Ribosome-binding factor A is a bacterial protein that helps the small ribosomal subunit mature. The site considered here spanned its exposed strands, the neighbouring loops and helices from both ends of its chain, and the binder was a 69-residue miniprotein of two helices joined by an acidic loop. All structures and outcomes below were computed, not measured.

Target sequence: MRTTRRTERVASLIRNTIGQLLLAKISDPRIDPAKTSVTRVEVPDDLLTAKVYVSVIGTEAEQRTTLRALRHAAGRVQELMMREIRLRHTPLLEFALDEKFKKTLETYRLIQVAMDEIRQKEQQQSGEPVEAEGQNGQEPGNQDSQ

Starting binder sequence: QSSSKRRERIKKFAIMLLKMMIDGYAQFRDLLEEDDDDDDEEDEEEIEEEMDKLFDDMIEIIKKILESV

The predicted pose of the binder on its target:
Amino acid sequence: MRTTRRTERVASLIRNTIGQLLLAKISDPRIDPAKTSVTRVEVPDDLLTAKVYVSVIGTEAEQRTTLRALRHAAGRVQELMMREIRLRHTPLLEFALDEKFKKTLETYRLIQVAMDEIRQKEQQQSGEPVEAEGQNGQEPGNQDSQ
Amino acid sequence: QSSSKRRERIKKFAIMLLKMMIDGYAQFRDLLEEDDDDDDEEDEEEIEEEMDKLFDDMIEIIKKILESV
Repeated sequence: MRTTRRTERVASLIRNTIGQLLLAKISDPRIDPAKTSVTRVEVPDDLLTAKVYVSVIGTEAEQRTTLRALRHAAGRVQELMMREIRLRHTPLLEFALDEKFKKTLETYRLIQVAMDEIRQKEQQQSGEPVEAEGQNGQEPGNQDSQ
Repeated sequence: QSSSKRRERIKKFAIMLLKMMIDGYAQFRDLLEEDDDDDDEEDEEEIEEEMDKLFDDMIEIIKKILESV
């Protein structure tokens, strides 16, 4: 009889717990909880390790930075998780990027770059806000442009 | 300035939607794996394929929203 059912329940518990810890307990600027998701956890039958897959919305560089921060914090995350789950033996955490979402996140990022280019052209067209507040002098100013 | 702030709000909203979709898909994947009383049952494979397609369709909707701005 396989123990898959037990390890899957432990993996799901770990996934949910780490997700909450990232939101509530980890204050590392390299880990943005609004852009970081714990998407999958794999736990072998011996329960000695847990491979934690994450998805990071951002550039490839931002994804690697977040992954490195998580790996650096793995001992602290394990300690916090132990307090929440009350496991007799808390598994060691290994973080990795979830490849399933990588292509989709990169496609979204390309759209954002294109929209930023449009915004830059609009700013160049309307000119810089070089007209500081207040106009001195005799110009018949137009004051209600937005 | 005003249209630039509107675009930033829409971008933030799209990122939030994408995050929620990823989290929801991950939770659904957990449910599928938790209920594995089959070895090669076609229903689970078909369901997973349908969810992958739904996720892709939702990504395309987000892209269209961003393009219409």

In the starting model, the binder's first helix lay across the target's strands and loops, near Ser37, Thr39, Ile57 and Phe101, while its second helix reached target Lys100, Phe101, Thr107 and Ile111. Each round mutated the best design so far, called the baseline, and was judged against it.

## Round 1: p.Asp23Thr/p.Leu66Gln

Variant p.Asp23Thr/p.Leu66Gln had far lower predicted affinity than the baseline. Binder Asp23 had hydrogen-bonded to target Ser37, and binder Leu66 had rested against target Ile111. With a charged acceptor removed and a hydrophobic contact made polar, the binder could no longer be placed reliably. Either mutation could have been responsible, and neither was kept.

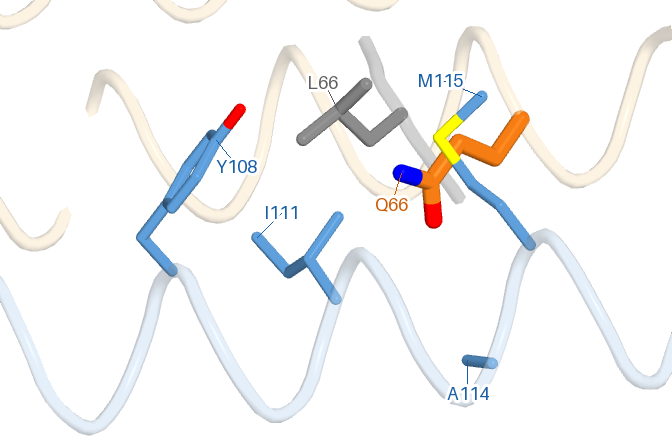
Mutation p.Leu66Gln near target Tyr108, Ile111, Ala114 and Met115, with the old side chain gray, the new one orange and target residues blue. The close-ups each come from a single predicted structure, whose polar contacts are dashed; the text follows the consensus of the predictions, so the two can differ.

## Round 2: p.Ser4Gln

The binding prediction for p.Ser4Gln was essentially no change. Neither serine nor glutamine made a lasting contact with the target, which probably explained the indifference. Serine stayed.

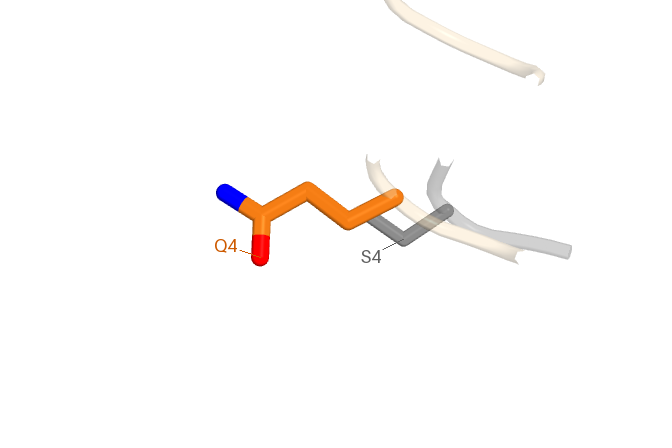
Mutation p.Ser4Gln, with the old binder laid onto the new pose and no target residue close enough to draw.

## Round 3: p.Asp30Tyr

In this binder, p.Asp30Tyr reduced predicted binding. The aspartate had formed a salt bridge with target Arg15, whereas the tyrosine variant had no well-defined binding mode. A bulky aromatic ring probably suited this polar patch poorly, and it was discarded.

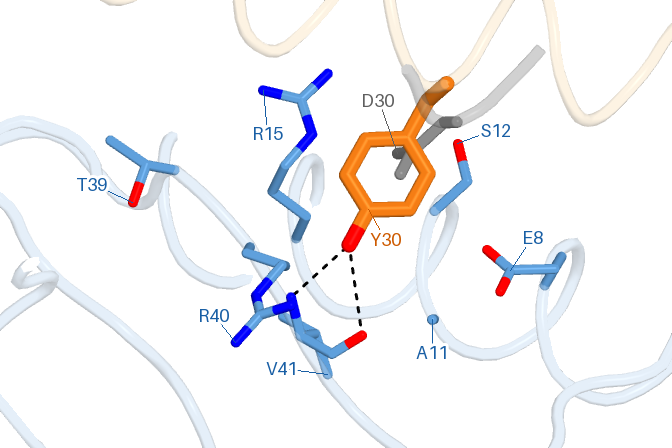
Mutation p.Asp30Tyr among target Glu8, Ser12, Arg15, Thr39 and Arg40.

## Round 4: p.Glu33Asp

The mutation p.Glu33Asp was expected to leave affinity for the target intact. The shorter acid preserved the salt bridge to target Arg40 and also touched target Glu8, although binder Lys19 lost its hydrogen bond to target Ser37. Either chain length apparently served, and the baseline stood.

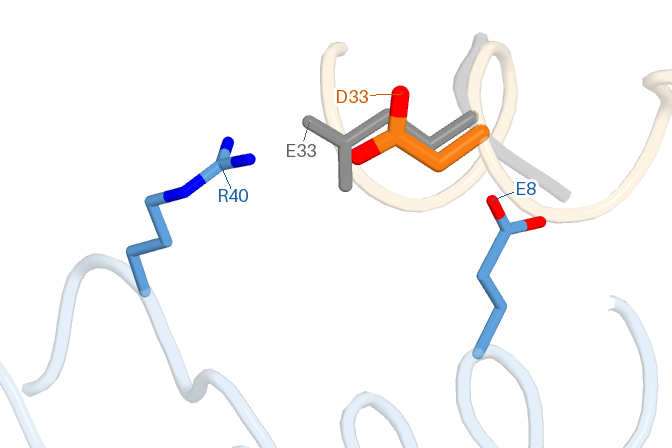
Mutation p.Glu33Asp beside target Glu8 and Arg40.

## Round 5: p.Phe55Met

Variant p.Phe55Met was similar to the baseline in computed affinity. Methionine lay against target Phe101 as phenylalanine had, suggesting that a flexible hydrophobic chain could stand in for the ring. A new salt bridge between binder Asp36 and target Arg5 brought no evident net advantage, and phenylalanine was retained.

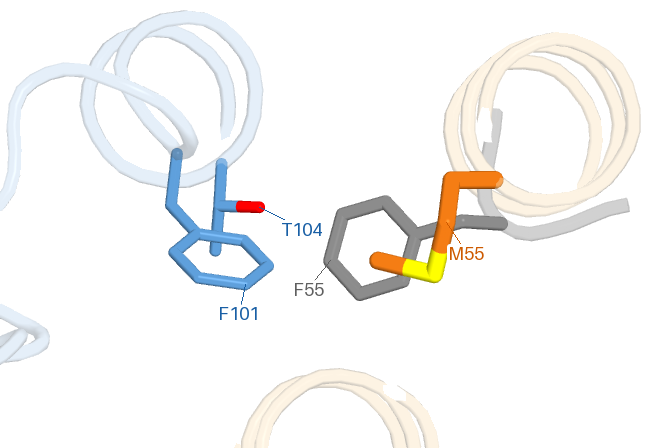
Mutation p.Phe55Met beside target Phe101 and Thr104.

## Round 6: p.Arg29Leu

The binding prediction for p.Arg29Leu was a loss. Binder Arg29 had paired with target Asp98, despite lying near the positive charges of target Arg40 and Lys100. Leucine removed attraction and repulsion together and left the binder's placement uncertain. The arginine's polar interactions seemed to outweigh their cost, and it stayed.

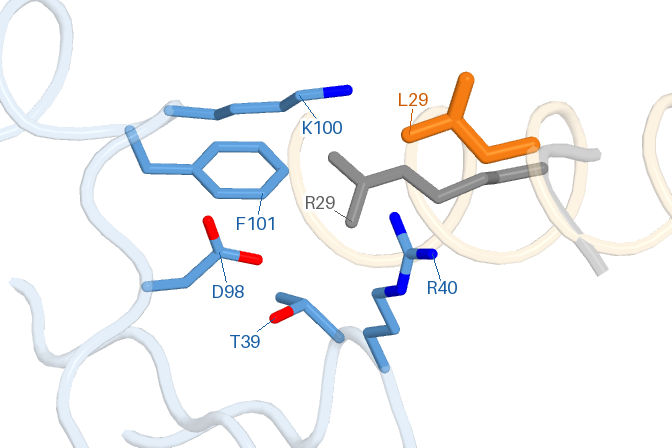
Mutation p.Arg29Leu among target Thr39, Arg40, Asp98, Lys100 and Phe101.

## Round 7: p.Ala26Tyr/p.Lys63Leu

In this binder, p.Ala26Tyr/p.Lys63Leu sharply reduced modelled binding. Binder Ala26 had sat against target Thr39, and binder Lys63 against target Thr107, but the variant yielded no dependable complex. Tyrosine may have been too large for a space occupied by a methyl group, though its effect was not separated from the leucine's. Both were dropped.

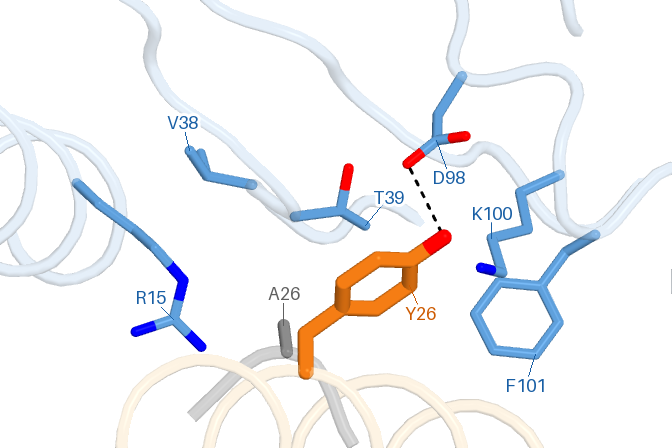
Mutation p.Ala26Tyr near target Arg15, Val38, Thr39, Asp98 and Phe101.

## Round 8: p.Leu66Thr/p.Glu67Arg

The pair p.Leu66Thr/p.Glu67Arg was expected to raise affinity for the target. Binder Leu66 had touched target Ile111, whereas threonine lay against target Tyr108 and Gln112 and hydrogen-bonded to the tyrosine. Binder position 67, previously unengaged, took over the contact with target Ile111, plausibly through arginine's long aliphatic stem. Elsewhere, binder Ile15 lost contact with target Ile57.

The broader hold on the target's C-terminal helix may have explained the gain, but neither mutation could be credited alone. Both entered the baseline.

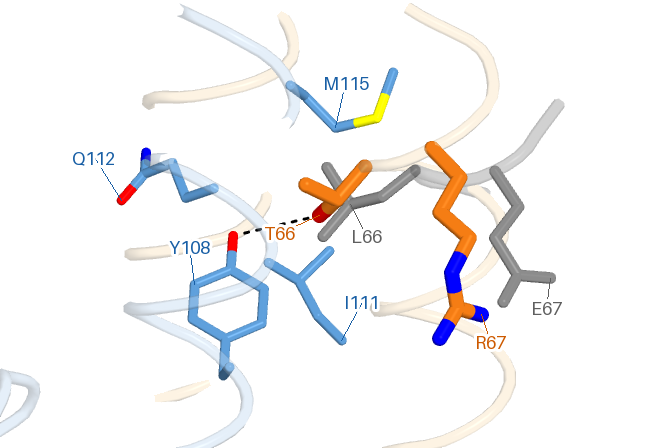
Mutations p.Leu66Thr/p.Glu67Arg beside target Tyr108, Ile111, Gln112 and Met115.

## Round 9: p.Ala14Thr/p.Ile15Val/p.Lys19Ala/p.Phe55Ala

Variant p.Ala14Thr/p.Ile15Val/p.Lys19Ala/p.Phe55Ala had much lower predicted affinity than the baseline. Binder Ala14 had only grazed target Tyr108, but binder Ile15 and Lys19 had covered the target from Ala34 to Thr36, and binder Phe55 had met target Phe101. Shortening those three side chains probably removed too much packing, although no trustworthy pose remained to show it. The set was rejected.

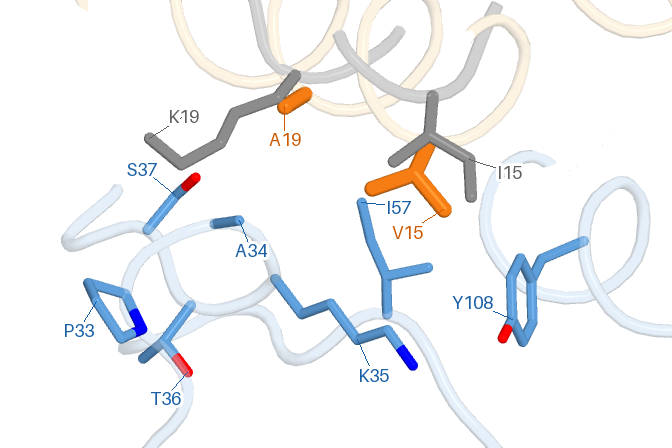
Mutations p.Ile15Val/p.Lys19Ala near target Ala34, Lys35, Thr36, Ile57 and Tyr108.

## Round 10: p.Arg7Glu/p.Lys19Arg/p.Asp23Glu/p.Arg67Lys

The binding prediction for p.Arg7Glu/p.Lys19Arg/p.Asp23Glu/p.Arg67Lys was a large loss. Reversing the charge of binder Arg7 might have relieved repulsion from target Arg119, yet the variant found no convincing position. The other mutations kept their charges but altered reach and shape where the binder had met target Ala34, Thr36, Ser37 and Ile111. Geometry may have mattered there, but no single cause was isolated, and none was kept.

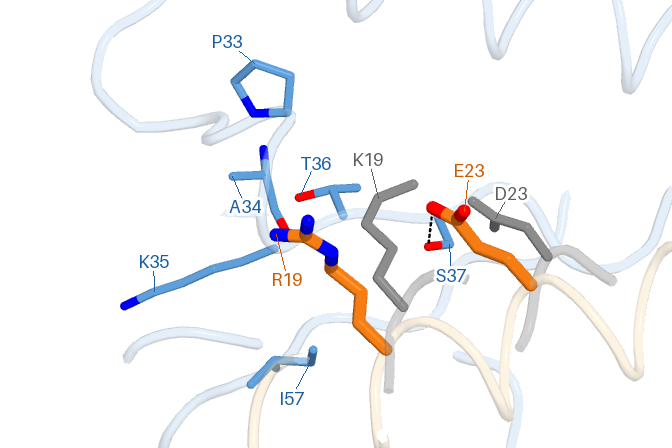
Mutations p.Lys19Arg/p.Asp23Glu near target Ala34, Lys35, Thr36, Ser37 and Ile57.

## Round 11: p.Lys11Leu

In this binder, p.Lys11Leu boosted predicted binding. The lysine had formed a salt bridge with target Asp116, while leucine settled against target Ile111, Ala114 and Met115. The pose shifted: binder Arg7 left the like-charged target Arg119 and, with binder Glu8, reached target Ile118. In exchange, binder Ile15 parted from target Lys35, and binder Glu8 approached the like-charged target Glu122.

Covering the hydrophobic face of this target helix was probably worth more than a salt bridge competing with water. The leucine was carried forward.

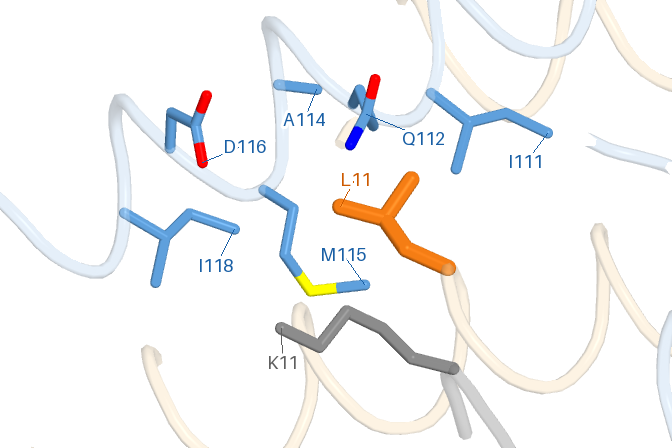
Mutation p.Lys11Leu beside target Ile111, Ala114, Met115, Asp116 and Ile118.

## Round 12: p.Ala26Arg

The mutation p.Ala26Arg was expected to lower affinity for the target greatly. Alanine had fitted against target Thr39, and with arginine no credible arrangement emerged. Together with the tyrosine of round 7, this suggested that the binder helix passed too close to the target strand to admit a large side chain. Alanine remained.

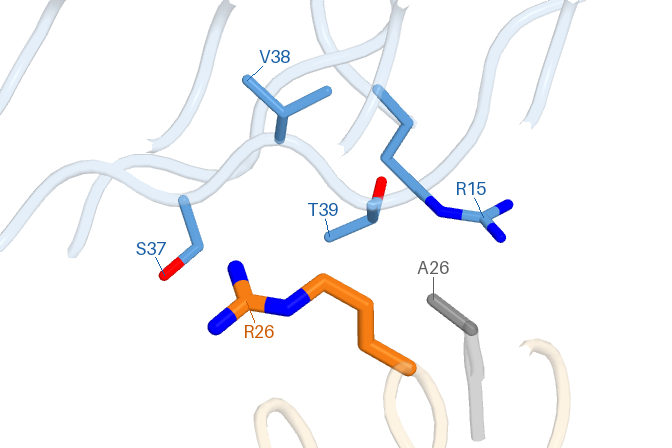
Mutation p.Ala26Arg near target Arg15, Ser37, Val38 and Thr39.

## Round 13: p.Asp30Gln

Variant p.Asp30Gln had higher computed affinity than the baseline. It gave up the salt bridge with target Arg15, but glutamine hydrogen-bonded to both target Arg15 and Asn16 and touched target Ser12. An amide can donate as well as accept hydrogen bonds, and on a slim, flexible chain it probably matched this patch better than the short aspartate or the bulky tyrosine of round 3. Glutamine joined the baseline.

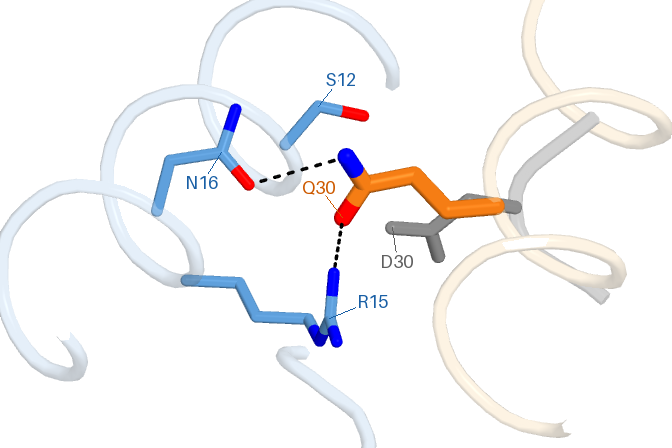
Mutation p.Asp30Gln beside target Ser12, Arg15 and Asn16.

## Round 14: p.Ser4Leu/p.Ile15Leu/p.Glu34Leu/p.Ile59Leu

The binding prediction for p.Ser4Leu/p.Ile15Leu/p.Glu34Leu/p.Ile59Leu was a gain. Where serine had only brushed target Ile118, binder Leu4 lay against target Ile118, Lys121 and Glu122. Binder Leu15 kept the isoleucine's contacts with target Tyr108 and Ile111. Binder Leu34 traded a hydrogen bond to target Ser12 for wider packing across target Glu8, Arg9 and Ser12, and binder Gln30 picked up a bond to that serine. Binder Leu59 turned marginal contact into packing against target Lys103, Thr104 and Thr107.

Extra buried surface, perhaps including the carbon stems of charged target residues, was the likely benefit, though individual shares were unknown. All four were adopted.

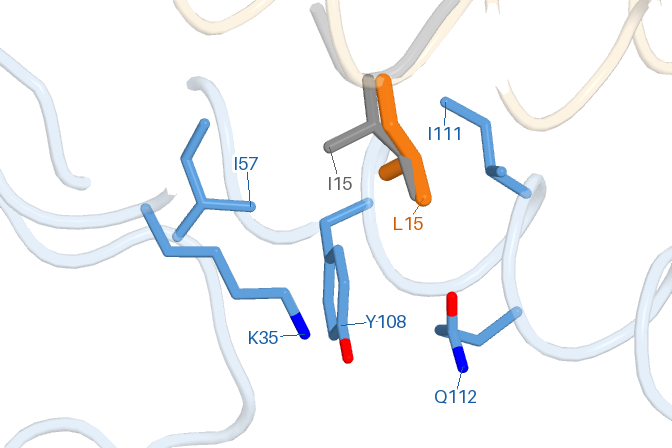
Mutation p.Ile15Leu among target Lys35, Ile57, Tyr108, Ile111 and Gln112.

## Round 15: p.Tyr25Asn/p.Asp39Glu

In this binder, p.Tyr25Asn/p.Asp39Glu greatly reduced modelled binding. Binder Tyr25 had lain against target Lys100 and Phe101 and hydrogen-bonded to the lysine, whereas asparagine reached only the phenylalanine. Among other shifts, binder Leu18 exchanged target Ile57 for Tyr108, and binder Arg29 neared the like-charged target Lys100. Binder position 39, in the loop, held no stable contact with either acid, so suspicion fell on the loss of the tyrosine. Neither mutation was kept.

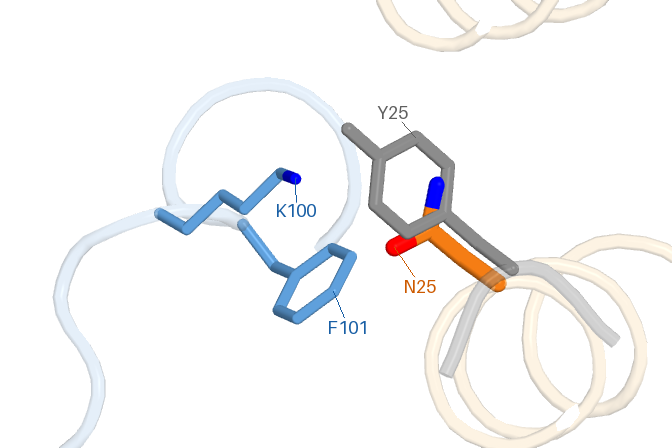
Mutation p.Tyr25Asn beside target Lys100 and Phe101.

## Round 16: p.Tyr25Asn

On its own, p.Tyr25Asn was expected to lower affinity for the target steeply, so the loop mutation was not needed for the previous loss. Again the asparagine touched only target Phe101. Binder Arg29 again approached target Lys100, and this time lost its salt bridge to target Asp98 and its hydrogen bond to the backbone of target Thr39. The tyrosine seemed both to supply packing and to support its neighbour's interactions, and it was retained.

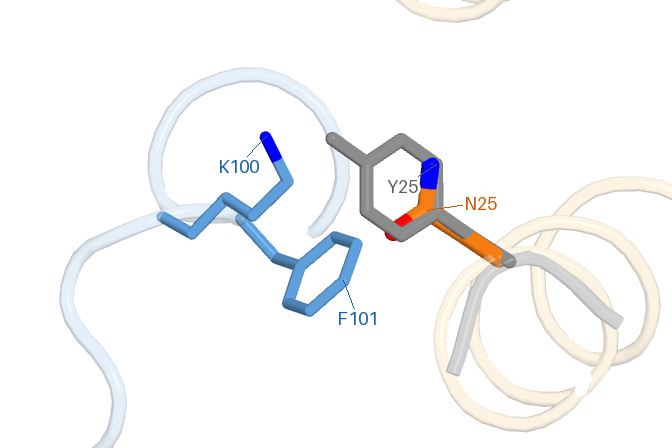
The single mutation p.Tyr25Asn with target Lys100 and Phe101.

## Round 17: p.Leu15Met/p.Gln30Glu/p.Asp52Tyr/p.Leu59Trp

Variant p.Leu15Met/p.Gln30Glu/p.Asp52Tyr/p.Leu59Trp had far lower predicted affinity than the baseline. Glutamate lacked the donor group of the amide that had bonded to target Ser12, Arg15 and Asn16, and tyrosine could not reproduce the salt bridge from binder Asp52 to target Lys100. Tryptophan added bulk where leucine had fitted against target Thr104 and its neighbours, while methionine replaced a leucine facing target Tyr108 and Ile111. The complex was too uncertain to distinguish these possible causes, and the baseline stood.

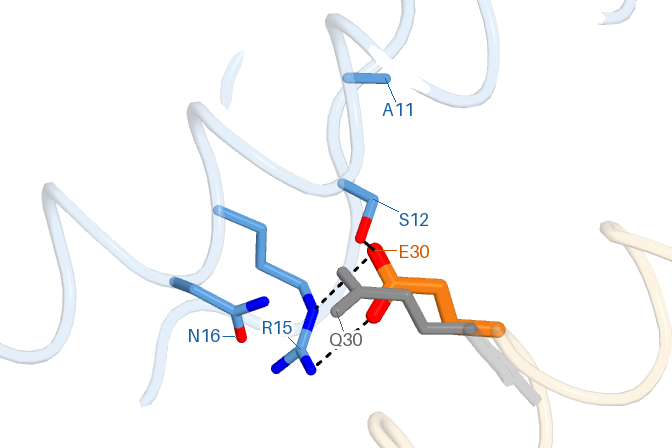
Mutation p.Gln30Glu near target Ala11, Ser12, Arg15 and Asn16.

## Round 18: p.Ala14Tyr/p.Ile22Gln/p.Arg29Lys/p.Phe55Leu

The binding prediction for p.Ala14Tyr/p.Ile22Gln/p.Arg29Lys/p.Phe55Leu was a heavy loss. Binder Ile22 had nestled among target Ile57, Phe101 and Thr104, probably a poor setting for a polar amide. Tyrosine may have crowded target Ile111, lysine may have failed to bridge target Thr39 and Asp98 as arginine had, and leucine offered target Phe101 less surface. Without a reliable pose these remained conjectures, and the set was discarded.

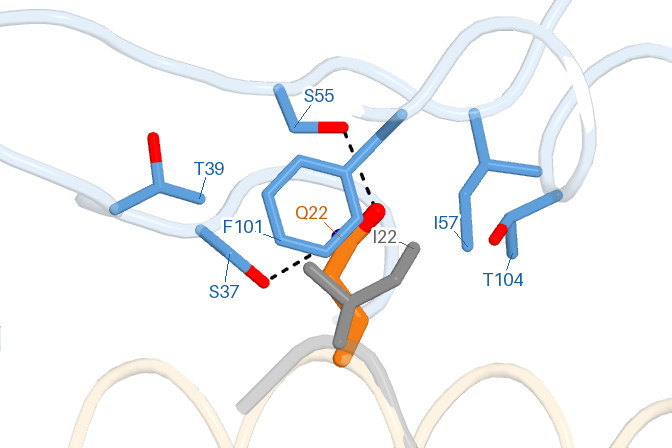
Mutation p.Ile22Gln among target Ser37, Thr39, Ser55, Ile57, Phe101 and Thr104.

## The resulting design

The best design was the baseline established in round 14, which also carried the mutations of rounds 8, 11 and 13. Its modelled interface was confident, and its predicted binding was far better than that of the starting binder.

Final binder sequence: QSSLKRRERILKFALMLLKMMIDGYAQFRQLLELDDDDDDEEDEEEIEEEMDKLFDDMLEIIKKITRSV

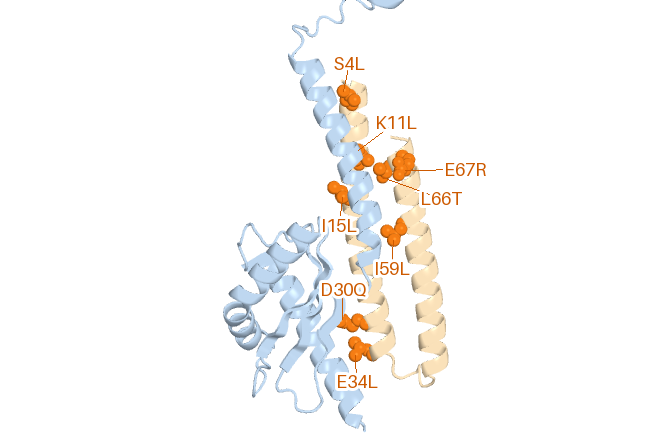
The whole final complex, with the target pale blue, the binder pale orange and the side chains that differ from the start as orange spheres.

## What the target wanted from a binder

At the centre of the interface, the predictions favored an aromatic Tyr25 against target Lys100 and Phe101, a small Ala26 over target Thr39, Arg29 reaching target Asp98, and a neutral Gln30 bonding to target Ser12, Arg15 and Asn16. Single mutations supported each of these binder residues, as well as Leu11 on the hydrophobic face formed by target Ile111, Ala114 and Met115. Binder position 33 accepted either acid opposite target Arg40, and position 55 accepted phenylalanine or methionine.

On the weaker evidence of combined mutations, the predictions favored leucines at binder positions 4, 15, 34 and 59, a hydrophobic Ile22, and keeping binder Lys19 and Asp23 near target Ser37. Binder Thr66 and Arg67 helped as a pair, although in the final model the arginine had no steady contact and the threonine lay against target Leu110 and Ile111.

The changes to avoid in the binder were bulk at position 26, a small polar residue at 25, leucine at 29, an aromatic ring at 30 and the trimming of several packing side chains at once. Overall, predicted binding improved when the close central fit was preserved and nonpolar contact was extended along the target's helices.